User: The target is a fimbrial protein from Serratia.

Target sequence: MTLPTVSDSQLSVMSWTAGRTAFQLSLQNCQGALKSAAAFFEAGPSVDSAGRLRNLSGTAKNVVLQLREGSGSYSPIVAGSPSQIANATYYTIPSTGIATLPYVVEYYAMGAATAGTVVSNVVYTLQYK

Starting antibody Fv: VH: DVQLQESGPSLVKPSQTLSLTCSVTGDSVTSSDWSWIRKFPGNRLEYMGYVNEGGSIYYNPSLKSRISITRDTSKNQYYLDLNSVTTEDTATYYCANYGLSYWGQGTLVTVSA VL: DIVLTQSPATLSVTPGNSVSLSCRASQSVLKFVHWYQQKSHESPRLLIKYASTLESGIPSRFSGSGSGTDFTLSINSVETEDFGMYFCQQYVIEPTTFGGGTKLEIK

Co-folded model of the target and the binder:
Amino acid sequence: MTLPTVSDSQLSVMSWTAGRTAFQLSLQNCQGALKSAAAFFEAGPSVDSAGRLRNLSGTAKNVVLQLREGSGSYSPIVAGSPSQIANATYYTIPSTGIATLPYVVEYYAMGAATAGTVVSNVVYTLQYK
Amino acid sequence: DVQLQESGPSLVKPSQTLSLTCSVTGDSVTSSDWSWIRKFPGNRLEYMGYVNEGGSIYYNPSLKSRISITRDTSKNQYYLDLNSVTTEDTATYYCANYGLSYWGQGTLVTVSA
Amino acid sequence: DIVLTQSPATLSVTPGNSVSLSCRASQSVLKFVHWYQQKSHESPRLLIKYASTLESGIPSRFSGSGSGTDFTLSINSVETEDFGMYFCQQYVIEPTTFGGGTKLEIK
Repeated sequence: MTLPTVSDSQLSVMSWTAGRTAFQLSLQNCQGALKSAAAFFEAGPSVDSAGRLRNLSGTAKNVVLQLREGSGSYSPIVAGSPSQIANATYYTIPSTGIATLPYVVEYYAMGAATAGTVVSNVVYTLQYK
Repeated sequence: DVQLQESGPSLVKPSQTLSLTCSVTGDSVTSSDWSWIRKFPGNRLEYMGYVNEGGSIYYNPSLKSRISITRDTSKNQYYLDLNSVTTEDTATYYCANYGLSYWGQGTLVTVSA
Repeated sequence: DIVLTQSPATLSVTPGNSVSLSCRASQSVLKFVHWYQQKSHESPRLLIKYASTLESGIPSRFSGSGSGTDFTLSINSVETEDFGMYFCQQYVIEPTTFGGGTKLEIK
């Protein structure tokens, strides 16, 4: 997915954010007695100690990506943290077994961000109720 | 129960600054994102901006040079300043949470000489 | 900015009948549409989240559907308390934008 281009002045101070973009994860072939699902965003090389996504191969400095819930609280998601088990919003899986899970991603300044590209990734798994 | 209440003047002269306060009860201004929205005569809604839980600010680009959103965590309030107003800024102004599930009652601000 | 076009601008209905209100986006917004009701002298009230999820406390006669560019709010068996303005909102990309509204009025 592609985030909008933003001015580096929007990210000139640590903890500033910009460019909030909604995205959804599409689930298919969900079977059995499963009623609802949420994503669990995994730790990994792309994830920093605060659960944000590092700029892996982009040229911009002092900028990371922050994940958020996408239809209810809009709270920040800490990738890798077990807090995602208790705090996730779960979305209904209809009898068709096809569901979508809404999330938000945004730029997050770690200092005065420099101009350039931001490229990252994250692995997720599904958790069910 | 989250409640929001707008306060401020109902009449502002052209070229002056429109200043509004939103008082929040039942939640903290540091635990969520808080928005300003306005509704023009003729029912057009415009999203103006928000302050997030960490104090970071988003402004609608259409207003960027004129708008300021700030907060006071000790009073549990956040604020809207809109400078250099014209009669086109006449609208009902609302504060709301980011998810727009809680809205203040709205305050009509008229810009007139 | 993403433009949301609501139609019709005004919809007259006899209570007890069902209606559908349209919201069309200028580009795909996936399912990231909310619906609001605003009665005279009141603030907007959130009805539907994420195209089809009914907000807590909203009567089940309200429902939402759609994905991509075309979205529908349906009211089954309209009651007199349902008359007022209805707005759609996209939140896929900043700035979030609203439709021009549909006025639901008594026939």

Model: Every structure and outcome discussed here is a computed prediction, not a measurement.

User: Numbering each chain sequentially, what does heavy D33->E do? This CDR-H1 aspartate forms a salt bridge with target R20.

Model: It is predicted to be beneficial and enters the parent sequence. E33 keeps the bridge to R20 and also pairs with target R68, probably because the extra methylene brings its carboxylate within reach of both arginines.

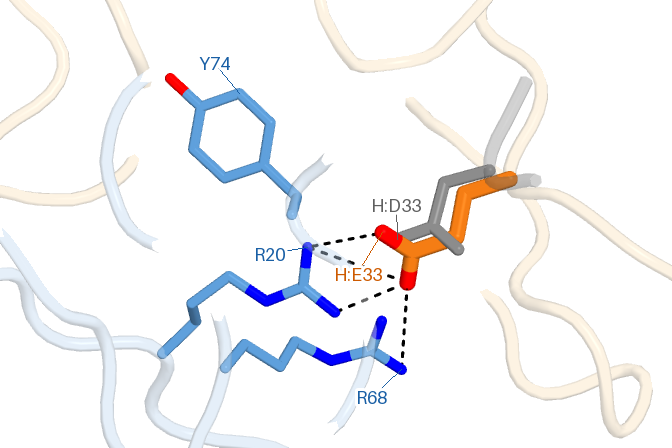
Heavy D33->E beside target R20, R68 and Y74, with the old side chain gray, the new one orange and target residues blue. In every panel, a dashed line is a polar contact in that particular model; the description keeps to bonds found in a majority of the models.

User: And light F32->V, in CDR-L1? The phenylalanine lies against target A22, F23, Q24 and P102.

Model: The variant ranks far lower and is dropped. No reliable bound arrangement emerges. Valine is hydrophobic too, but likely too short to cover this patch.

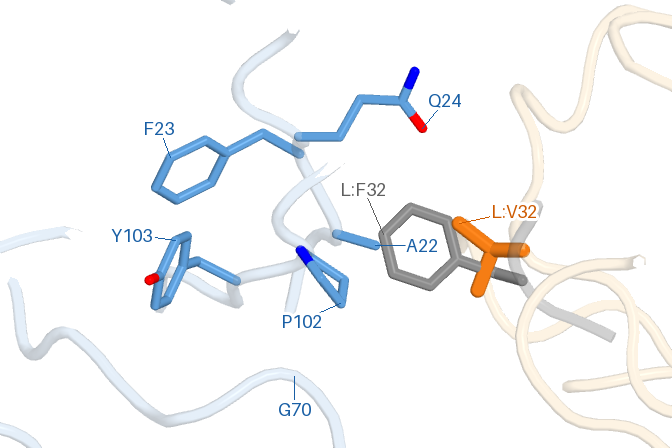
Light F32->V near target A22, F23, Q24 and P102.

User: What about heavy E33->W, replacing the partner of target R20 and R68?

Model: The calculation strongly disfavors it, so E33 stays. The antibody cannot be placed with confidence. Tryptophan removes the negative charge facing the arginines, and its bulk may be hard to accommodate.

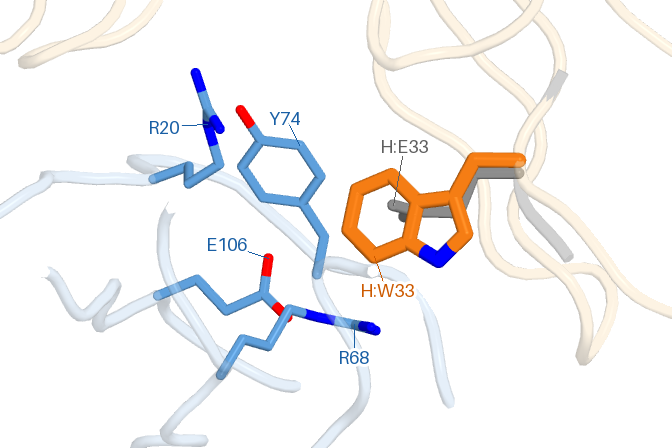
Heavy E33->W near target R20, R68, Y74 and E106.

User: Consider heavy E33->D + light Y91->F. E33 bridges the target arginines, while light Y91, in CDR-L3, hydrogen-bonds to the backbone of target G70 and rests on Y74.

Model: The predicted effect is strongly negative, and neither edit is kept. The binding geometry becomes uncertain. The starting design has a defined interface with D33, so suspicion falls on losing the tyrosine hydroxyl that likely anchors G70, although the shorter acid probably adds to the cost.

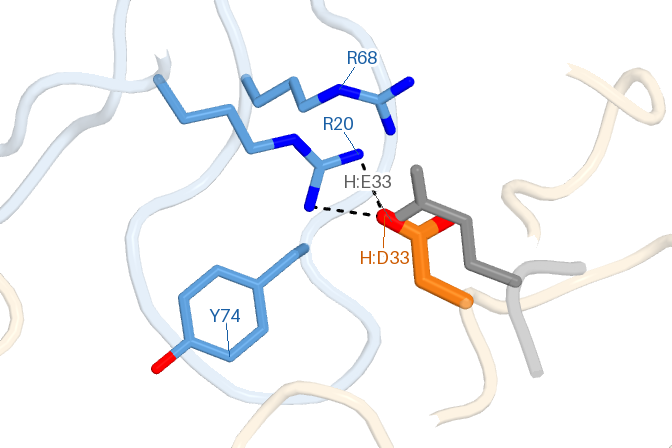
Heavy E33->D near target R20, R68 and Y74.

User: Light T53, in CDR-L2, has no consistent contact with the target. How does T53->I fare?

Model: It ranks higher and joins the parent sequence. I53 packs against the target's Y91, suggesting that a larger nonpolar side chain can make use of this aromatic loop residue.

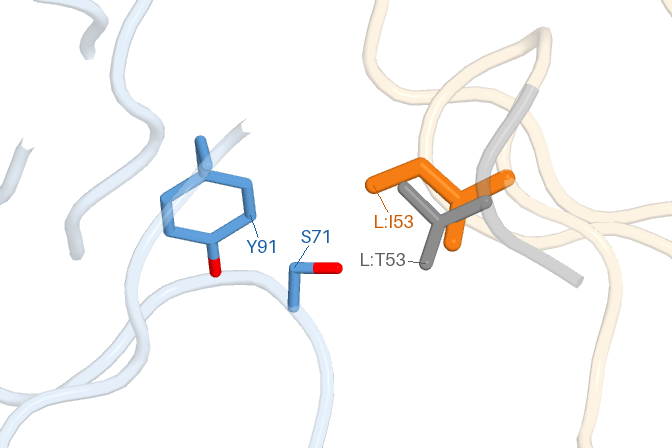
Light T53->I near target S71 and Y91.

User: What happens with light E94->N? This CDR-L3 glutamate leans on target R20.

Model: It is predicted to be neutral, and E94 remains. Asparagine only grazes R20. The glutamate packs there without a salt bridge, which may be why its charge is dispensable.

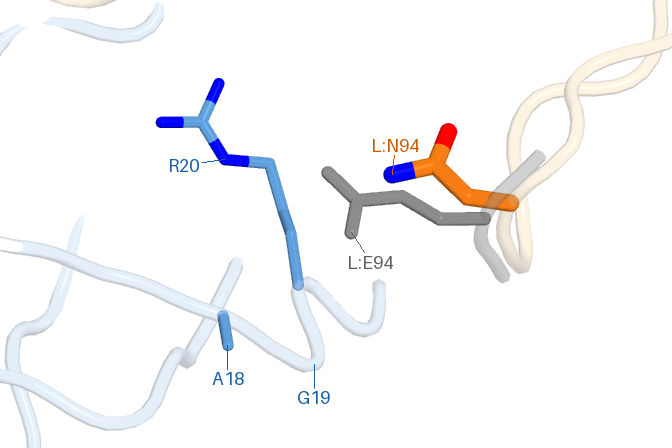
Light E94->N near target A18, G19 and R20.

User: Take heavy E53->Q + light F32->Y. E53, in CDR-H2, forms a salt bridge with target R68, and F32 covers target A22, F23, Q24 and P102.

Model: Together they rank much lower and are discarded. Q53 retains only a hydrogen bond to R68. Y32 still packs on A22, F23 and P102 and hydrogen-bonds to the backbones of target F23 and Y103, but leaves Q24. Light V92 also gains packing on A22. The lost charge pair or the cost of burying a hydroxyl could be responsible, but this variant cannot separate them.

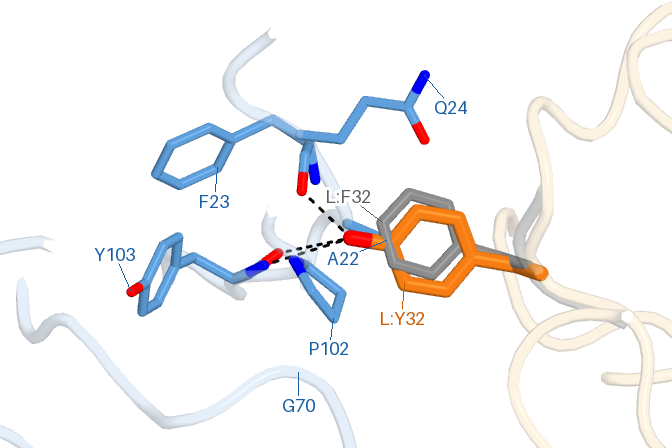
Light F32->Y near target A22, F23, Q24, P102 and Y103.

User: Heavy Y50, in CDR-H2, sits against target R20. What does Y50->S do?

Model: The ranking hardly moves, and the parent sequence is unchanged. Serine makes no lasting target contact, so the ring's packing on R20 appears to contribute little.

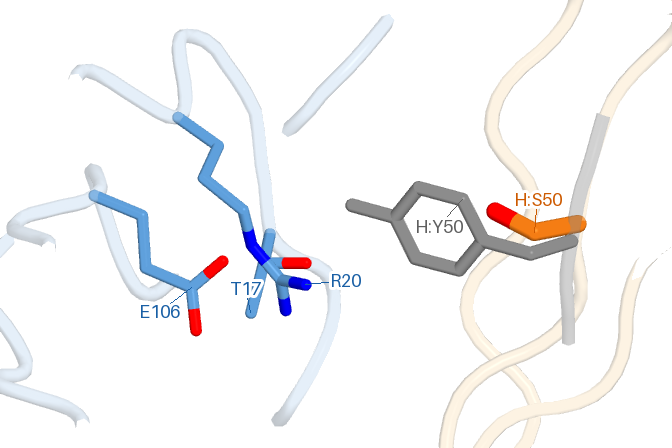
Heavy Y50->S near target T17, R20 and E106.

User: How about heavy E33->Y, at the salt bridges to target R20 and R68?

Model: It is predicted to be deleterious, so glutamate is retained. Y33 hydrogen-bonds to target T17 and E106 and packs on R68. Elsewhere, heavy G54 gains a backbone hydrogen bond with target W16, and light K31 meets target T100. These additions apparently cannot replace the charge pairing.

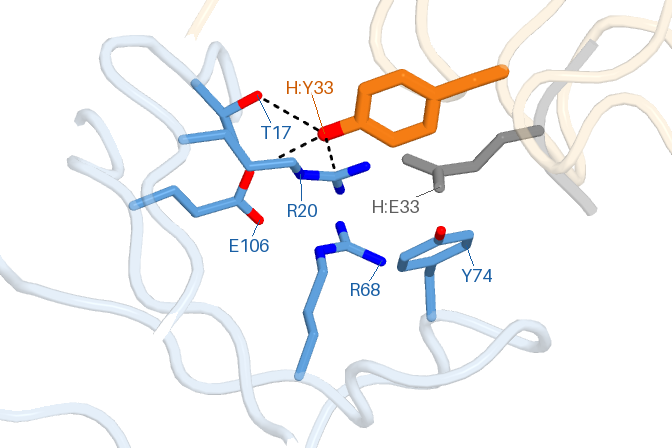
Heavy E33->Y near target T17, R20, R68 and E106.

User: What of heavy I57->P + light A51->T, in CDR-H2 and CDR-L2? Neither original residue touches the target consistently.

Model: The calculation favors the pair, and both enter the parent sequence. P57 packs against target W16, while T51 still has no regular contact. Proline sits well against aromatic rings and may stiffen the loop, but with the edits made together, neither can take the credit alone.

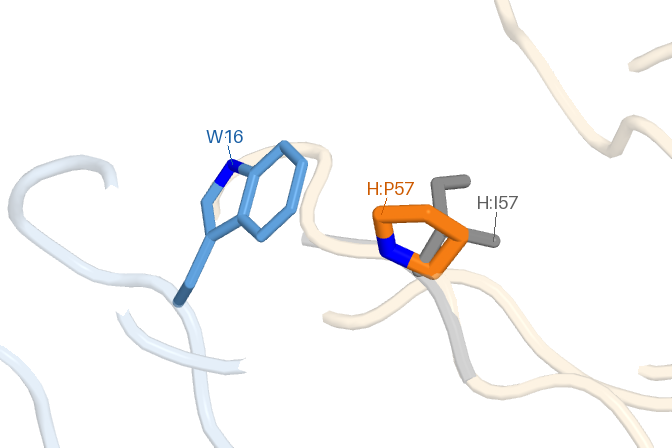
Heavy I57->P near target W16.

User: And heavy Y50->W, changing the ring that lies on target R20?

Model: The predicted effect is neutral, so Y50 stays. Tryptophan also packs on R20, while light E94 loses its contact with that arginine. The larger ring may simply trade one contact for another.

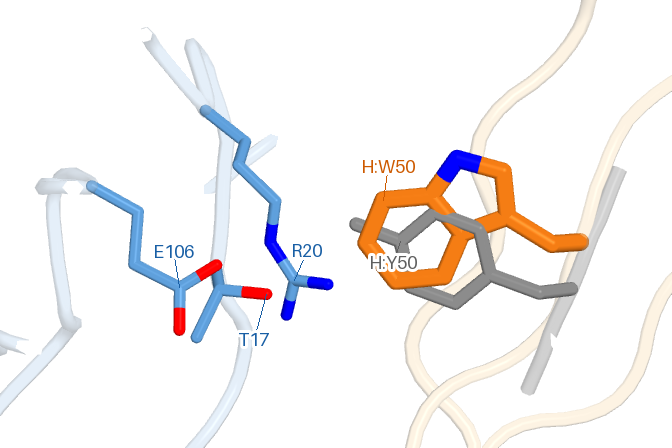
Heavy Y50->W near target T17, R20 and E106.

User: Light L30, in CDR-L1, touches target Q24. How does L30->V compare?

Model: It ranks about level with the parent sequence and is not adopted. Valine still reaches Q24, and light K31 gains a hydrogen bond to target T100. Either aliphatic side chain seems sufficient here.

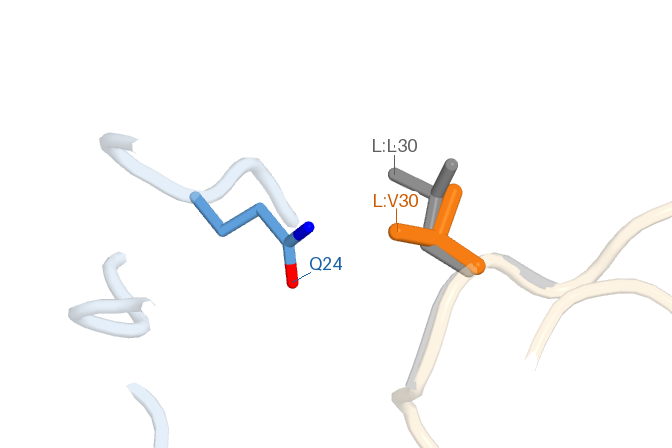
Light L30->V near target Q24.

User: What about light K49->R? This framework lysine packs against target S71.

Model: The calculation shows no real preference, and lysine remains. Arginine hydrogen-bonds to S71, including its backbone, and packs on target G72. The contacts do not explain why this brings no gain.

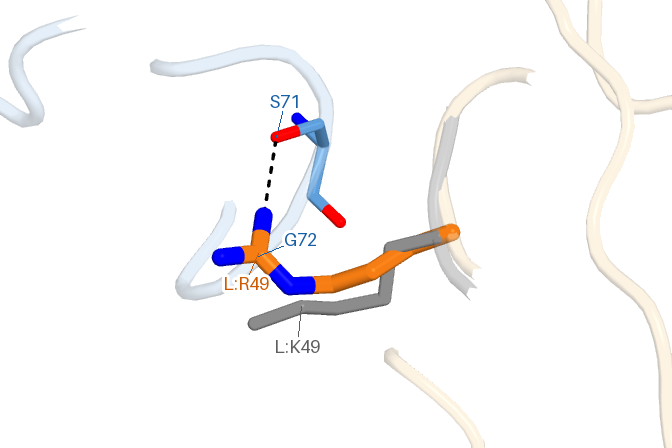
Light K49->R near target S71 and G72.

User: Consider heavy Y50->E + light E94->Y. Both original residues rest on target R20.

Model: This variant is strongly disfavored by the calculation and set aside. E50 makes no stable target contact, while Y94 packs on R20. Each position tolerates other edits, so the cause may be an unpaired charge at heavy 50, a bulky ring at light 94, or their combination.

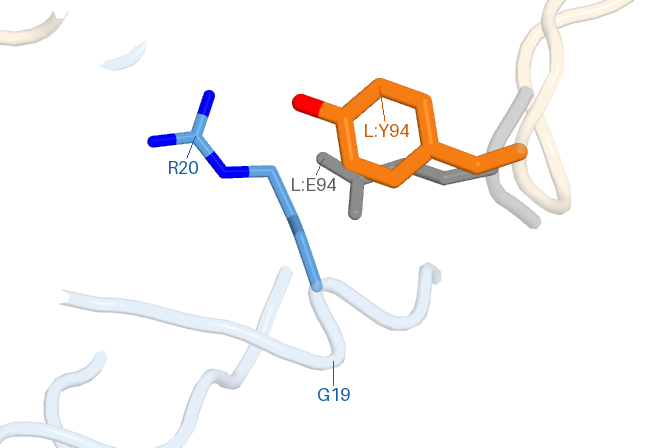
Light E94->Y near target G19 and R20.

User: What does light F32->G do to the packing on target A22, F23, Q24 and P102?

Model: It is predicted to be highly deleterious, and F32 stays. Glycine has no persistent target contact, and light Y50 loses its packing on target S71. As with valine, the likely problem is an uncovered patch, here perhaps unsettling the neighboring loop too.

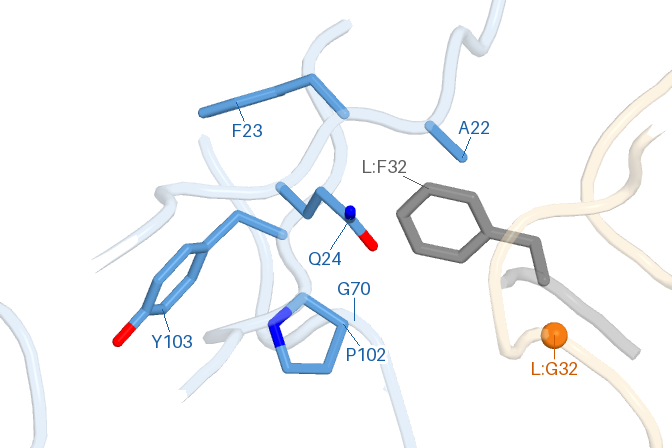
Light F32->G near target A22, F23, Q24 and P102.

User: Which design comes out best overall?

Model: The one carrying heavy D33->E + heavy I57->P + light A51->T + light T53->I. It ranks far above the start, with a confidently predicted interface. The contact between light I53 and target Y91 is not a steady feature of this final model, so that explanation remains tentative.

Final sequence: VH: DVQLQESGPSLVKPSQTLSLTCSVTGDSVTSSEWSWIRKFPGNRLEYMGYVNEGGSPYYNPSLKSRISITRDTSKNQYYLDLNSVTTEDTATYYCANYGLSYWGQGTLVTVSA VL: DIVLTQSPATLSVTPGNSVSLSCRASQSVLKFVHWYQQKSHESPRLLIKYTSILESGIPSRFSGSGSGTDFTLSINSVETEDFGMYFCQQYVIEPTTFGGGTKLEIK

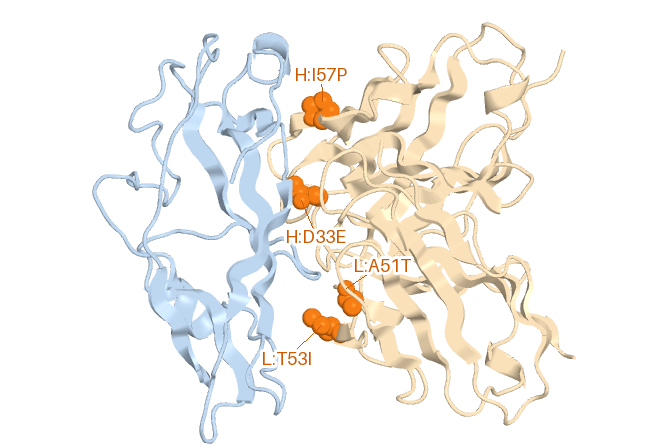
The whole final complex, with the target pale blue, the binder pale orange and side chains that differ from the start as orange spheres.

User: What does this target want from a binder?

Model: The predictions favor acidic side chains facing target R20 and R68, especially glutamate at heavy 33, with heavy E53 also pairing with R68. They favor phenylalanine at light 32 over the patch formed by target A22, F23, Q24 and P102, and probably tyrosine at light 91 for target G70 and Y74. Isoleucine at light 53 is favored, as is heavy P57, against target W16, in combination with light T51.

Other modelled contacts go untested: heavy N52 and S56 hydrogen-bond to target T17, heavy Y98 packs on R20 and Y74, light H34 hydrogen-bonds to Y74, and light Y50 to Q24 and T100. Heavy 50 and light 30, 49 and 94 tolerate the single edits tried, without predicted gain.

The calculation argues against aromatic residues at heavy 33, small ones at light 32, and the combinations heavy Q53 + light Y32 and heavy E50 + light Y94. Extra hydrogen bonds alone do not reliably raise the ranking, so the predictions favor preserving the charge pairs and aromatic packing first.